Designing a minibinder for a DUF4440 domain-containing protein

The target is a DUF4440 domain-containing protein from Actinomycetes.

Target sequence: MTAREEVVRHHRVIERWLSGEPGQEFAEFERAHADAFTLTGPDGRTLEREQVMRQVRDLRGAAPGLRIEIRDVRVVAESGPLLVAAYQEWQEGGARRSTVVFRRAGEELRWLHLQETWLNPPA

Starting binder sequence: MSEEDENYVTEEEFKEFLRVGSKFISKKQAEVFLKAFQKNPEIRESIGIKQIKTILRKYKEAKEGKTKLSEEDFKEDVKNALKLLLDIPF

The two are predicted to dock like this:
């Protein structure tokens, strides 16, 4: 599993869950994250894994028609079990630049830490 | 109603947002957002909440005759607020 493949795969899961597509299981989203997962959003707040899982679970179907395009996935560094990647997440009306720390787990990459910022912040 | 806390929205303010934006928010979508808001106190301080405060202020000023409210601009404001609520989890 490459970083590009995992970033794209994960955002397809998010897209299906938030759009309310039948058959998308929350466990597929949840299982992608390491036990120590944390997320720092564009507002500078950091959420723990439990907070992220609870919020996303409660938002099933909140965004009918949501489409997420992933751009410019680049491996920043690799060291032992850790891989750092950067990418852009594009949606209608907005985009983010994201940096993710992955932890390798066999053939899979687990999301350990995600930090995001606005690519083109509102004025 | 207090407008001083730009980073916090009460449940009553959130319900009002869903009401004034109802032309552009499906009933099903509004139900999902309301339940999520009620179950997740952290959402009250999300970035999308700032947009909600702005929308409520603009609506109030327009109803008081202090400004004009373009339906097209208001529609875009409501849609953007919803998008920002969804951008926070990831």
């Amino acid at each position: 599993m490459t970083a590009r493949e995992e970033v794209v795969r994960h955002h397809r899961v998010i897209e299906r869950w938030l759009s309310g597509e039948p058959g998308q299981e929350f466990a597929e989203f949840e299982r992608a994250h390491a036990d120590a997962f944390t997320l720092t959003g564009p507002d500078g707040r950091t959420l723990e894994r439990e907070q992220v899982m609870r919020q996303v679970r409660d938002l099933r179907g909140a965004a009918p028609g949501l489409r997420i395009e992933i751009r410019d996935v680049r491996v920043v560094a690799e060291s032992g079990p850790l891989l750092v990647a950067a990418y852009q997440e594009w949606q209608e009306g907005g985009a983010r630049r994201s940096t993710v720390v992955f932890r390798r787990a066999g053939e899979e990459l687990r999301w350990l830490h995600l930090q995001e910022t606005w690519l083109n912040p509102p004025a | 109603m207090s407008e001083e806390d730009e980073n916090y929205v009460t449940e009553e303010e959130f319900k009002e947002f869903l009401r004034v934006g109802s032309k552009f928010i499906s009933k099903k979508q509004a139900e999902v957002f309301l339940k999520a808001f009620q179950k997740n106190p952290e959402i009250r301080e999300s970035i999308g909440i700032k947009q909600i405060k702005t929308i409520l202020r603009k609506y109030k000023e327009a109803k008081e005759g202090k400004t004009k409210l373009s339906e097209e601009d208001f529609k875009e404001d409501v849609k953007n607020a919803l998008k920002l609520l969804l951008d926070i989890p990831f």

All structures and binding outcomes here are computational predictions, and none has been measured.

Candidate 1. Would one expect N40Q+L84V+D87S+I88V to bind less well than the starting design, the first incumbent? Binder N40, in a loop, hydrogen-bonds to target D58 and rests against Q55. In the binder's helix 5, L84 packs against target W118 and D87 forms a salt bridge with target R96, while loop residue I88 makes little contact. Result: Yes, weaker binding is expected. No reliable bound structure emerges, so the loss cannot be traced to any one replacement.

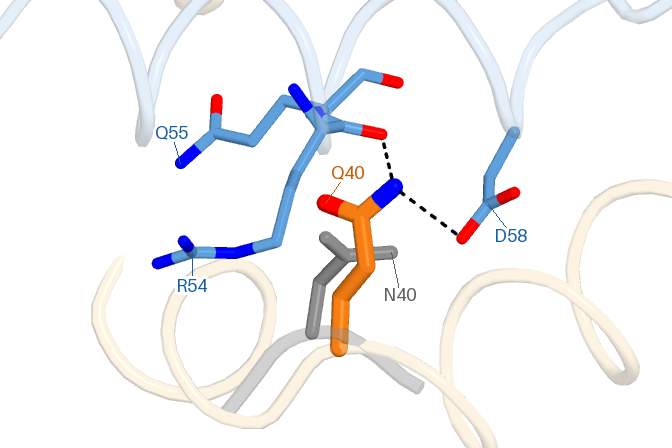
N40Q near target R54, Q55 and D58, with the old side chain gray, the new one orange and target residues blue. These views use one predicted model apiece and draw its polar contacts as dashes; the discussion ignores those that don't recur across predictions.

Candidate 2. Does K39R+L86A hold the target more firmly than the incumbent does? Binder K39, in helix 2, lies against target D58, and binder L86, in helix 5, against target L59 and A63. Result: Yes, far more firmly in the prediction, and this becomes the incumbent. R39 forms a salt bridge with target D58 and a backbone hydrogen bond to target R54, while A86 only grazes the surface. Better charge pairing, a closer fit allowed by the small alanine, or both may be responsible.

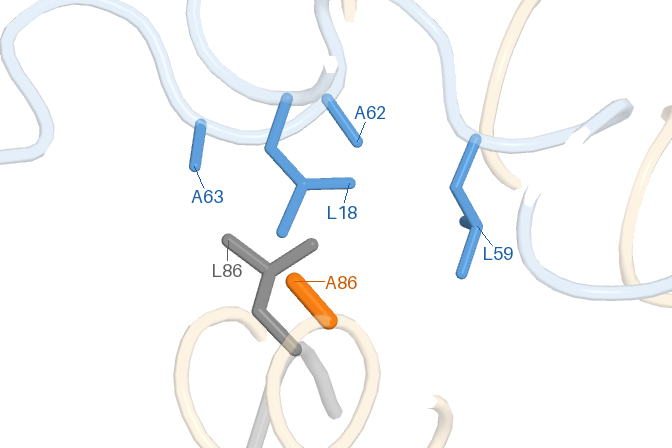
L86A near target L18, L59, A62 and A63.

Candidate 3. What is the binding outcome of V32I+R39K? Binder V32, in helix 2, sits on target L59 and A62, and binder R39 pairs with target D58. Result: A predicted reduction, so the incumbent stays. I32 keeps valine's contacts and adds target G61, but K39 scarcely reaches D58. The lost salt bridge may contribute, although lysine is equally able to form one and the two replacements are not separated.

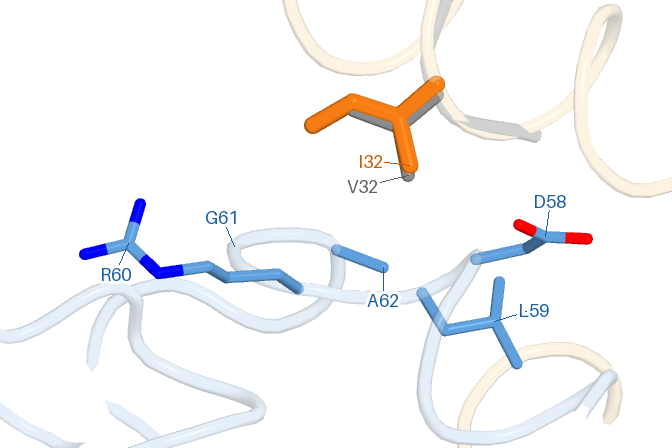
V32I beside target residues D58 through A62.

Candidate 4. Is binding diminished by N40H? Binder N40 hydrogen-bonds to target R54, D58 and the backbone of Q55. Result: Yes, predicted binding is greatly diminished, and the replacement is dropped. H40 keeps only the bond to D58, and nearby binder A36 loses its hold on target D58 and L59. Asparagine's compact amide both donates and accepts hydrogen bonds, and a bulkier ring probably cannot serve the same partners without shifting its neighbors.

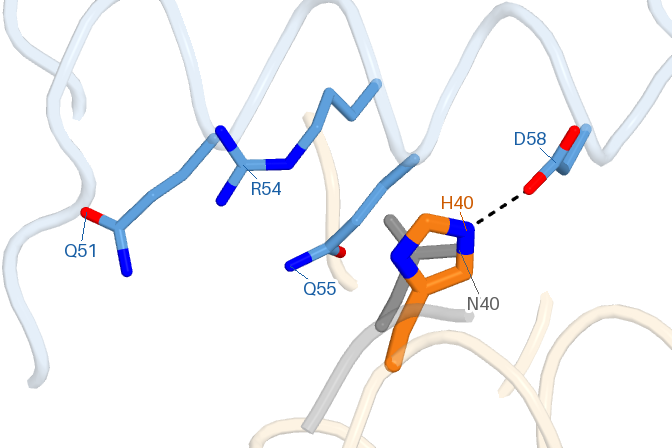
N40H among target Q51, R54, Q55 and D58.

Candidate 5. Would one expect R39E+E76D+P89A+F90N to bind less well than the incumbent? Binder R39 pairs with target D58, and E76, in helix 5, has no lasting contact. In the binder's tail, P89 rests on target Q55, V56 and L59, and F90 nestles among target residues including I14, L18 and I68. Result: Yes, much weaker binding is expected, and the incumbent stays. E39 faces the like charge of target D58, A89 makes little contact, and N90 trades the hydrophobic pocket for a hydrogen bond to target E116. Repulsion and lost packing plausibly both count.

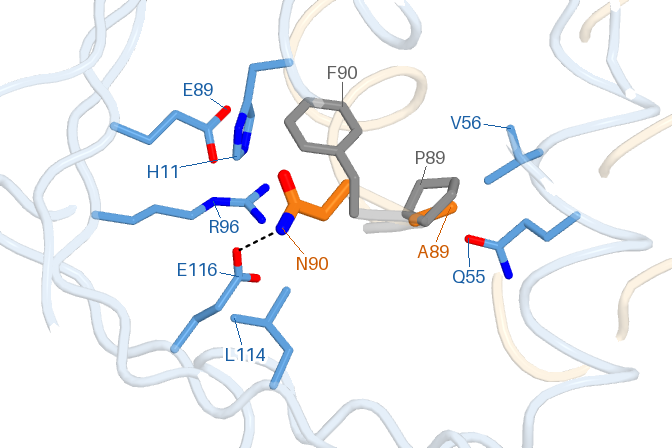
F90N+P89A with target H11, Q55, V56, E89, R96, L114 and E116.

Candidate 6. Does N40D+E45D hold the target more firmly than the incumbent does? Binder N40 bonds to target R54, Q55 and D58, and binder E45, in helix 3, forms a salt bridge with target R45. Result: No, far less firmly by prediction, and both are discarded. There is no trustworthy pose to inspect. Aspartate at 40 might repel target D58, and the shorter acid at 45 might fall short of its partner.

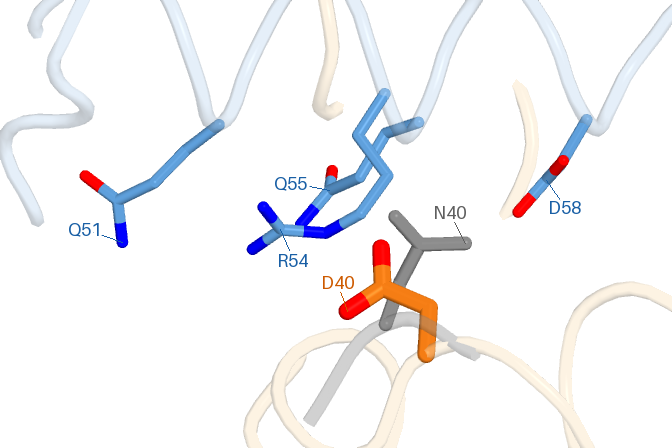
N40D near target Q51, R54, Q55 and D58.

Candidate 7. What is the binding outcome of R39E+E45K+I47V+L85Q? Binder R39 and E45 pair with target D58 and R45, respectively. Binder I47, in a loop, packs against target P42, D43 and W118, while binder L85, in helix 5, just brushes target L59. Result: A large predicted reduction, leaving the incumbent in place. The complex cannot be modelled reliably, but reversing the charge in two salt bridges is a plausible cause.

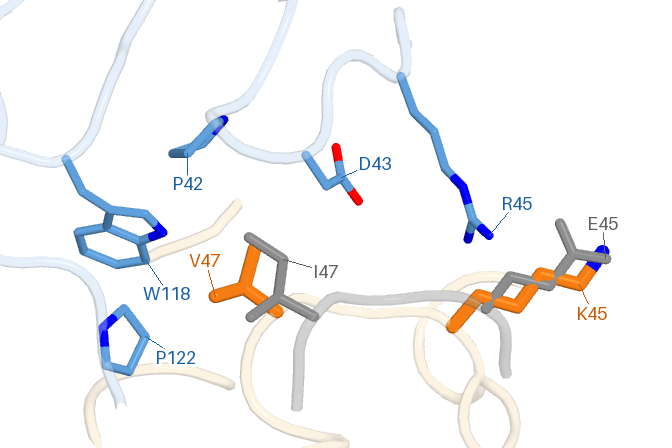
I47V+E45K near target P42, D43, R45, W118 and P122.

Candidate 8. Is binding diminished by I88S+F90Y? Binder I88 only skims target L39 and Q55, while binder F90 occupies the pocket by target I14, L18 and I68. Result: No, predicted binding is enhanced, giving a new incumbent. S88 hydrogen-bonds to target Q55. Y90 settles among target I14, F29, F37, L39, V52 and L114, and hydrogen-bonds to target H10 and H33. Serine seems to suit its polar neighbor and tyrosine a greasy pocket containing histidines, but either could supply the gain.

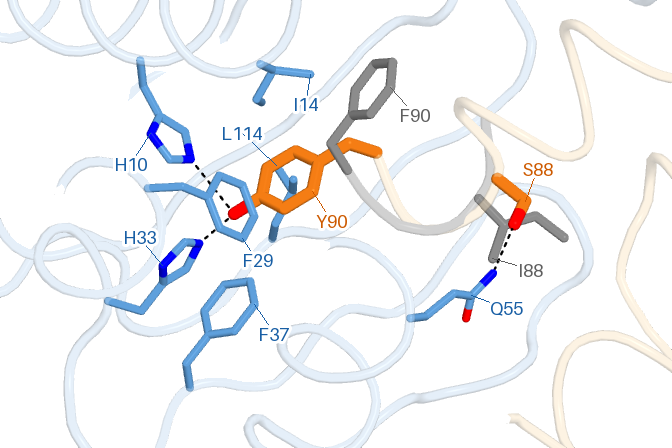
F90Y+I88S with target H10, I14, F29, H33, F37, Q55 and L114.

Candidate 9. Would one expect F33I+A36N+N40E+P89L to bind less well than the incumbent? Binder F33 and A36, in helix 2, flank target L59. Binder N40 bonds to target R54, Q55 and D58, and binder P89 rests on target V52, Q55 and V56. Result: Yes, much weaker binding is expected, and none is kept. No dependable pose is found. Disturbed packing around target L59 and an acid beside target D58 are possible explanations.

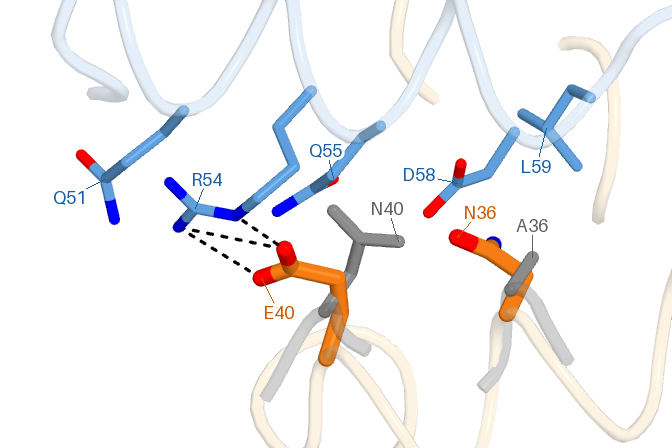
N40E+A36N near target Q51, R54, Q55, D58 and L59.

Candidate 10. Does K83Y hold the target more firmly than the incumbent does? Binder K83, in helix 5, forms a salt bridge with target E92. Result: Yes, more firmly in the model, and it becomes the incumbent. Y83 lies against A63 and L66 in a target loop and hydrogen-bonds to the backbone of P64, while binder K79 takes over the pairing with target E92. The ring probably helps by covering nonpolar surface at no net cost in salt bridges.

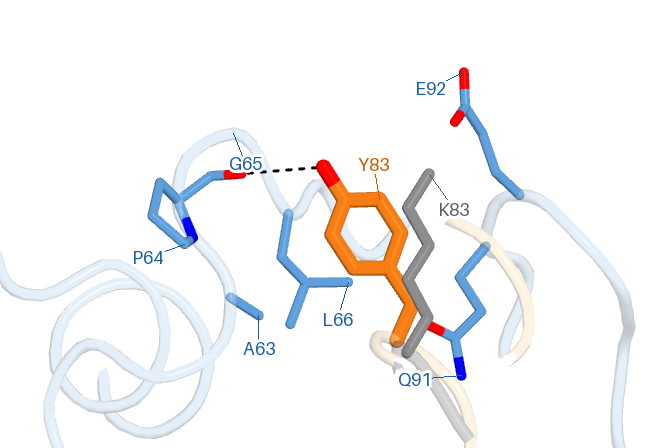
K83Y with target A63, P64, G65, L66, Q91 and E92.

Candidate 11. What is the binding outcome of D87N? Binder D87 pairs with target R96 and hydrogen-bonds to target Q91, but also sits near the negative charge of target E89. Result: No meaningful predicted shift, so D87 stays. N87 gives up the salt bridge and hydrogen-bonds to both target E89 and Q91. The lost attraction and the relieved repulsion may roughly cancel.

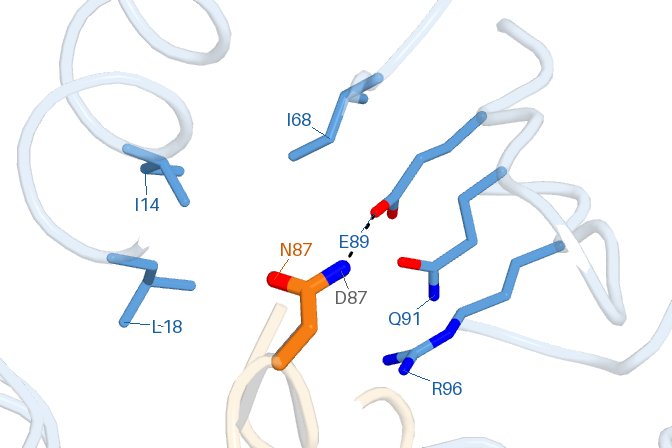
D87N among target I14, L18, I68, E89, Q91 and R96.

Candidate 12. Is binding diminished by N40R+Y90V? Binder N40 bonds to target R54, Q55 and D58, and binder Y90 fills the pocket reaching target H10 and H33. Result: Yes, greatly diminished by prediction, and the incumbent stands. R40 pairs with target D58 but brings its positive charge close to target R54. V90 touches only target I14, F29 and V56. A disrupted polar network and an underfilled pocket probably share the blame.

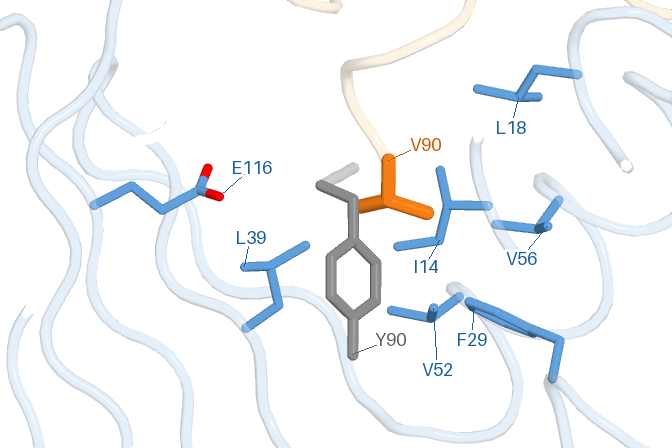
Y90V with target I14, L18, F29, L39, V52, V56 and E116.

Candidate 13. Would one expect V32H+Y83T to bind less well than the incumbent? Binder V32 sits on target L59 and A62, and binder Y83 lies along the target loop from A63 to L66. Result: Yes, much weaker binding is expected, and both are dropped. H32 swaps its packing for hydrogen bonds to the backbone of target D58 and R60, while T83 hardly reaches the loop. Losing nonpolar contact at both sites is the likely cost.

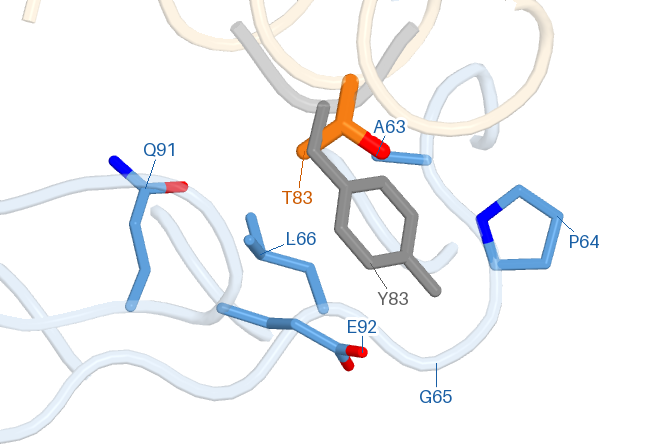
Y83T near target A63, P64, G65, L66, Q91 and E92.

Candidate 14. Does V32T+E42Q+T67I+D87S hold the target more firmly than the incumbent does? Binder V32 touches target L59 and A62, and binder E42, in helix 3, pairs with target R54. Binder T67 is in a loop with no lasting contact, and binder D87 lies between target R96 and E89. Result: Yes, more firmly by prediction, and all four enter the incumbent. T32 keeps target L59, Q42 hydrogen-bonds to target Q55 and the backbone of target Q51, and I67 remains unengaged. S87 bonds to target Q91 and R96 without repelling E89. Neutral polar groups may fit well here, though removing the charge at 87 was not enough in candidate 11.

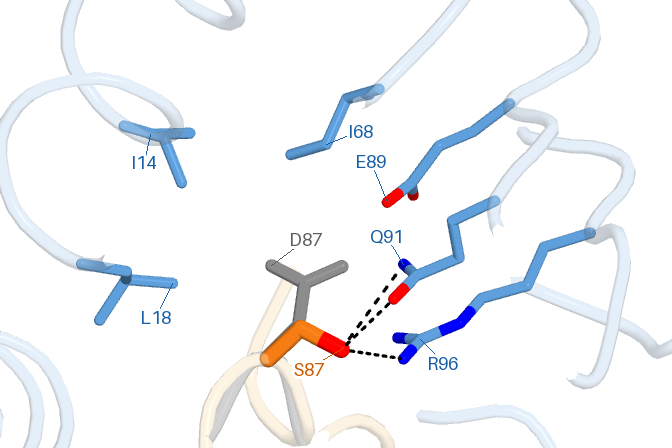
D87S among target I14, L18, I68, E89, Q91 and R96.

Candidate 15. What is the binding outcome of I43V+K79R? Binder I43, in helix 3, rests on target Q55, and binder K79, in helix 5, pairs with target E92. Result: No meaningful shift is predicted, and the incumbent stays. V43 and R79 make the same contacts as their predecessors, suggesting that both sites tolerate a chemically similar residue.

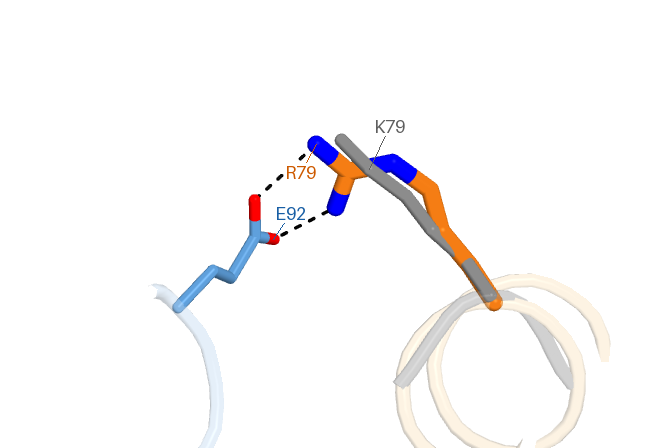
K79R beside target E92.

Candidate 16. Is binding diminished by T32I? Binder T32 packs against target L59. Result: No, predicted binding is about the same, and T32 is retained. I32 adds contact with target A62 to no apparent benefit. Either branched side chain seems adequate, which also makes isoleucine a less likely culprit in candidate 3.

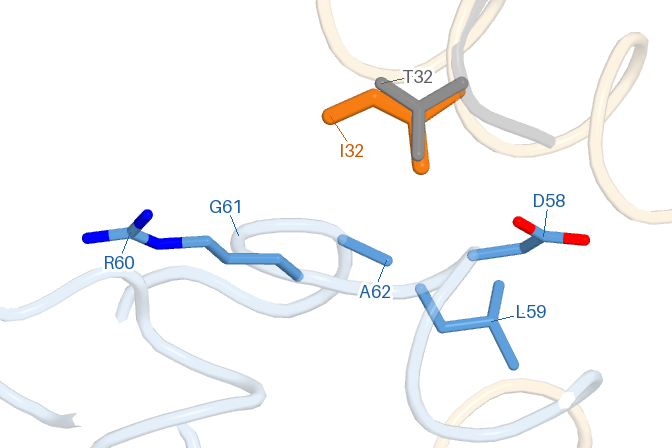
T32I beside target residues D58 through A62.

Candidate 17. Would one expect T32D+K79E to bind less well than the incumbent? Binder T32 touches target L59, and binder K79 pairs with target E92. Result: Yes, weaker binding is expected, so neither is kept. D32 leaves L59 and merely grazes target D58, while E79 has no lasting partner. Each puts an acid near a target acid and gives up a contact, which probably explains the decline.

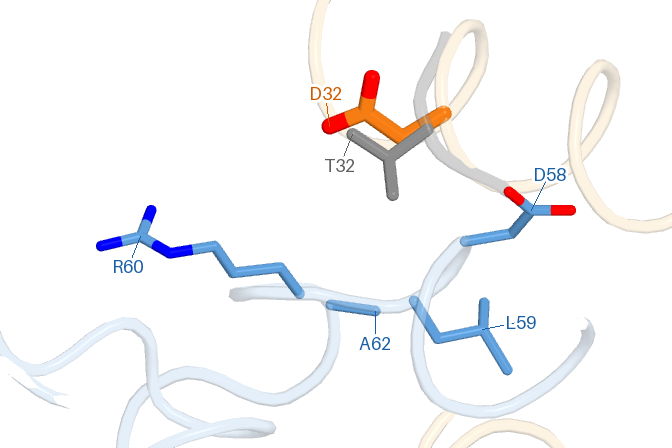
T32D near target D58, L59, R60 and A62.

Candidate 18. Does R39K+Y90F hold the target more firmly than the incumbent does? Binder R39 pairs with target D58, and binder Y90 hydrogen-bonds to target H10 and H33. Result: No, about as firmly in the prediction, and the incumbent stays. K39 keeps the salt bridge this time. F90 loses the histidine bonds and packs against target I14, L18 and I68. The pocket apparently accepts either aromatic ring, so tyrosine's hydroxyl looks dispensable.

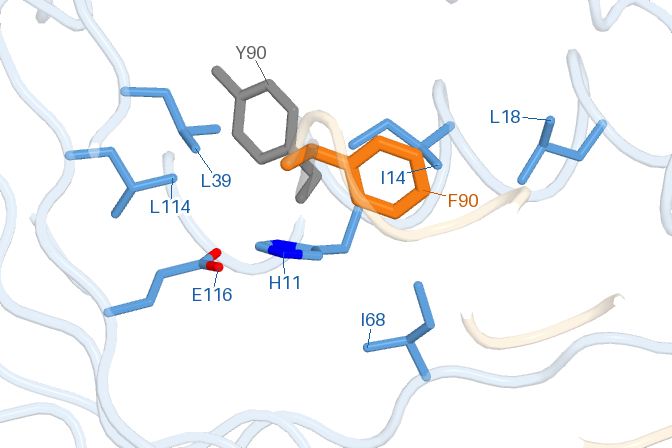
Y90F with target H11, I14, L18, L39, I68, L114 and E116.

Candidate 19. What is the binding outcome of T32M+I43S+L84V+S87H? Binder T32, I43 and L84 rest on target L59, Q55 and P122, respectively, and binder S87 bonds to target Q91 and R96. Result: A large predicted reduction, and all are discarded. M32 shifts from L59 to target R60, G61 and A62, S43 hydrogen-bonds to target Q55, and V84 keeps its contact. H87 wedges against target L18, I68 and Q91 and bonds to target E89, but loses serine's side-chain bonds. Crowding at 32 or 87 is possible, though the contacts do not settle the cause.

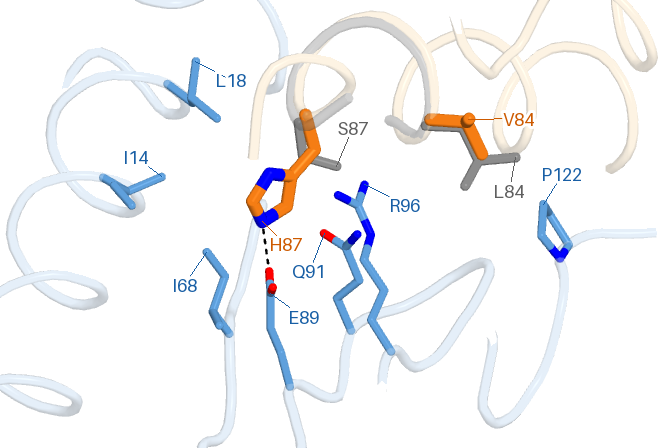
S87H+L84V with target I14, L18, I68, E89, Q91, R96 and P122.

The best design is candidate 14, predicted to bind far better than the start. It carries V32T+K39R+E42Q+T67I+K83Y+L86A+D87S+I88S+F90Y.

Final binder sequence: MSEEDENYVTEEEFKEFLRVGSKFISKKQAETFLKAFQRNPQIRESIGIKQIKTILRKYKEAKEGKIKLSEEDFKEDVKNALYLLASSPY

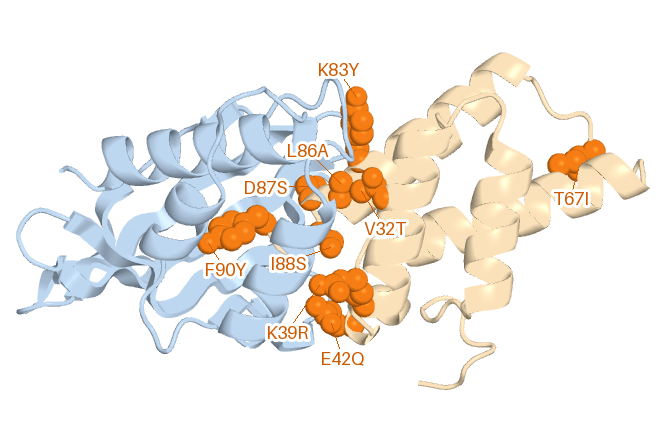
The final complex, with the target pale blue, the binder pale orange and side chains that differ from the start as orange spheres.

The predictions favor an aromatic residue, tyrosine or phenylalanine, at binder position 90 to fill the pocket around target I14, and tyrosine at binder 83 against the target loop from A63 to L66. They also favor asparagine at binder 40, bonded to target Q55 and D58. Every candidate that replaces it fares worse, though only histidine is tried alone.

Around these anchors, the favored designs have positive residues at binder 39 and 79, facing target D58 and E92, and glutamate at binder 45, facing target R45. Binder F33, A36 and a branched residue at 32 cover target L59, and binder I47 packs by target P42. The binder's alanine at 86, serines at 87 and 88 and glutamine at 42 belong to improved designs, but each arrives with other replacements, so its own contribution is uncertain.

The predictions argue against reversing those charge pairs, shrinking the rings at binder 83 or 90, and placing acids beside target D58. Large side chains at binder 32 and 87 also call for caution.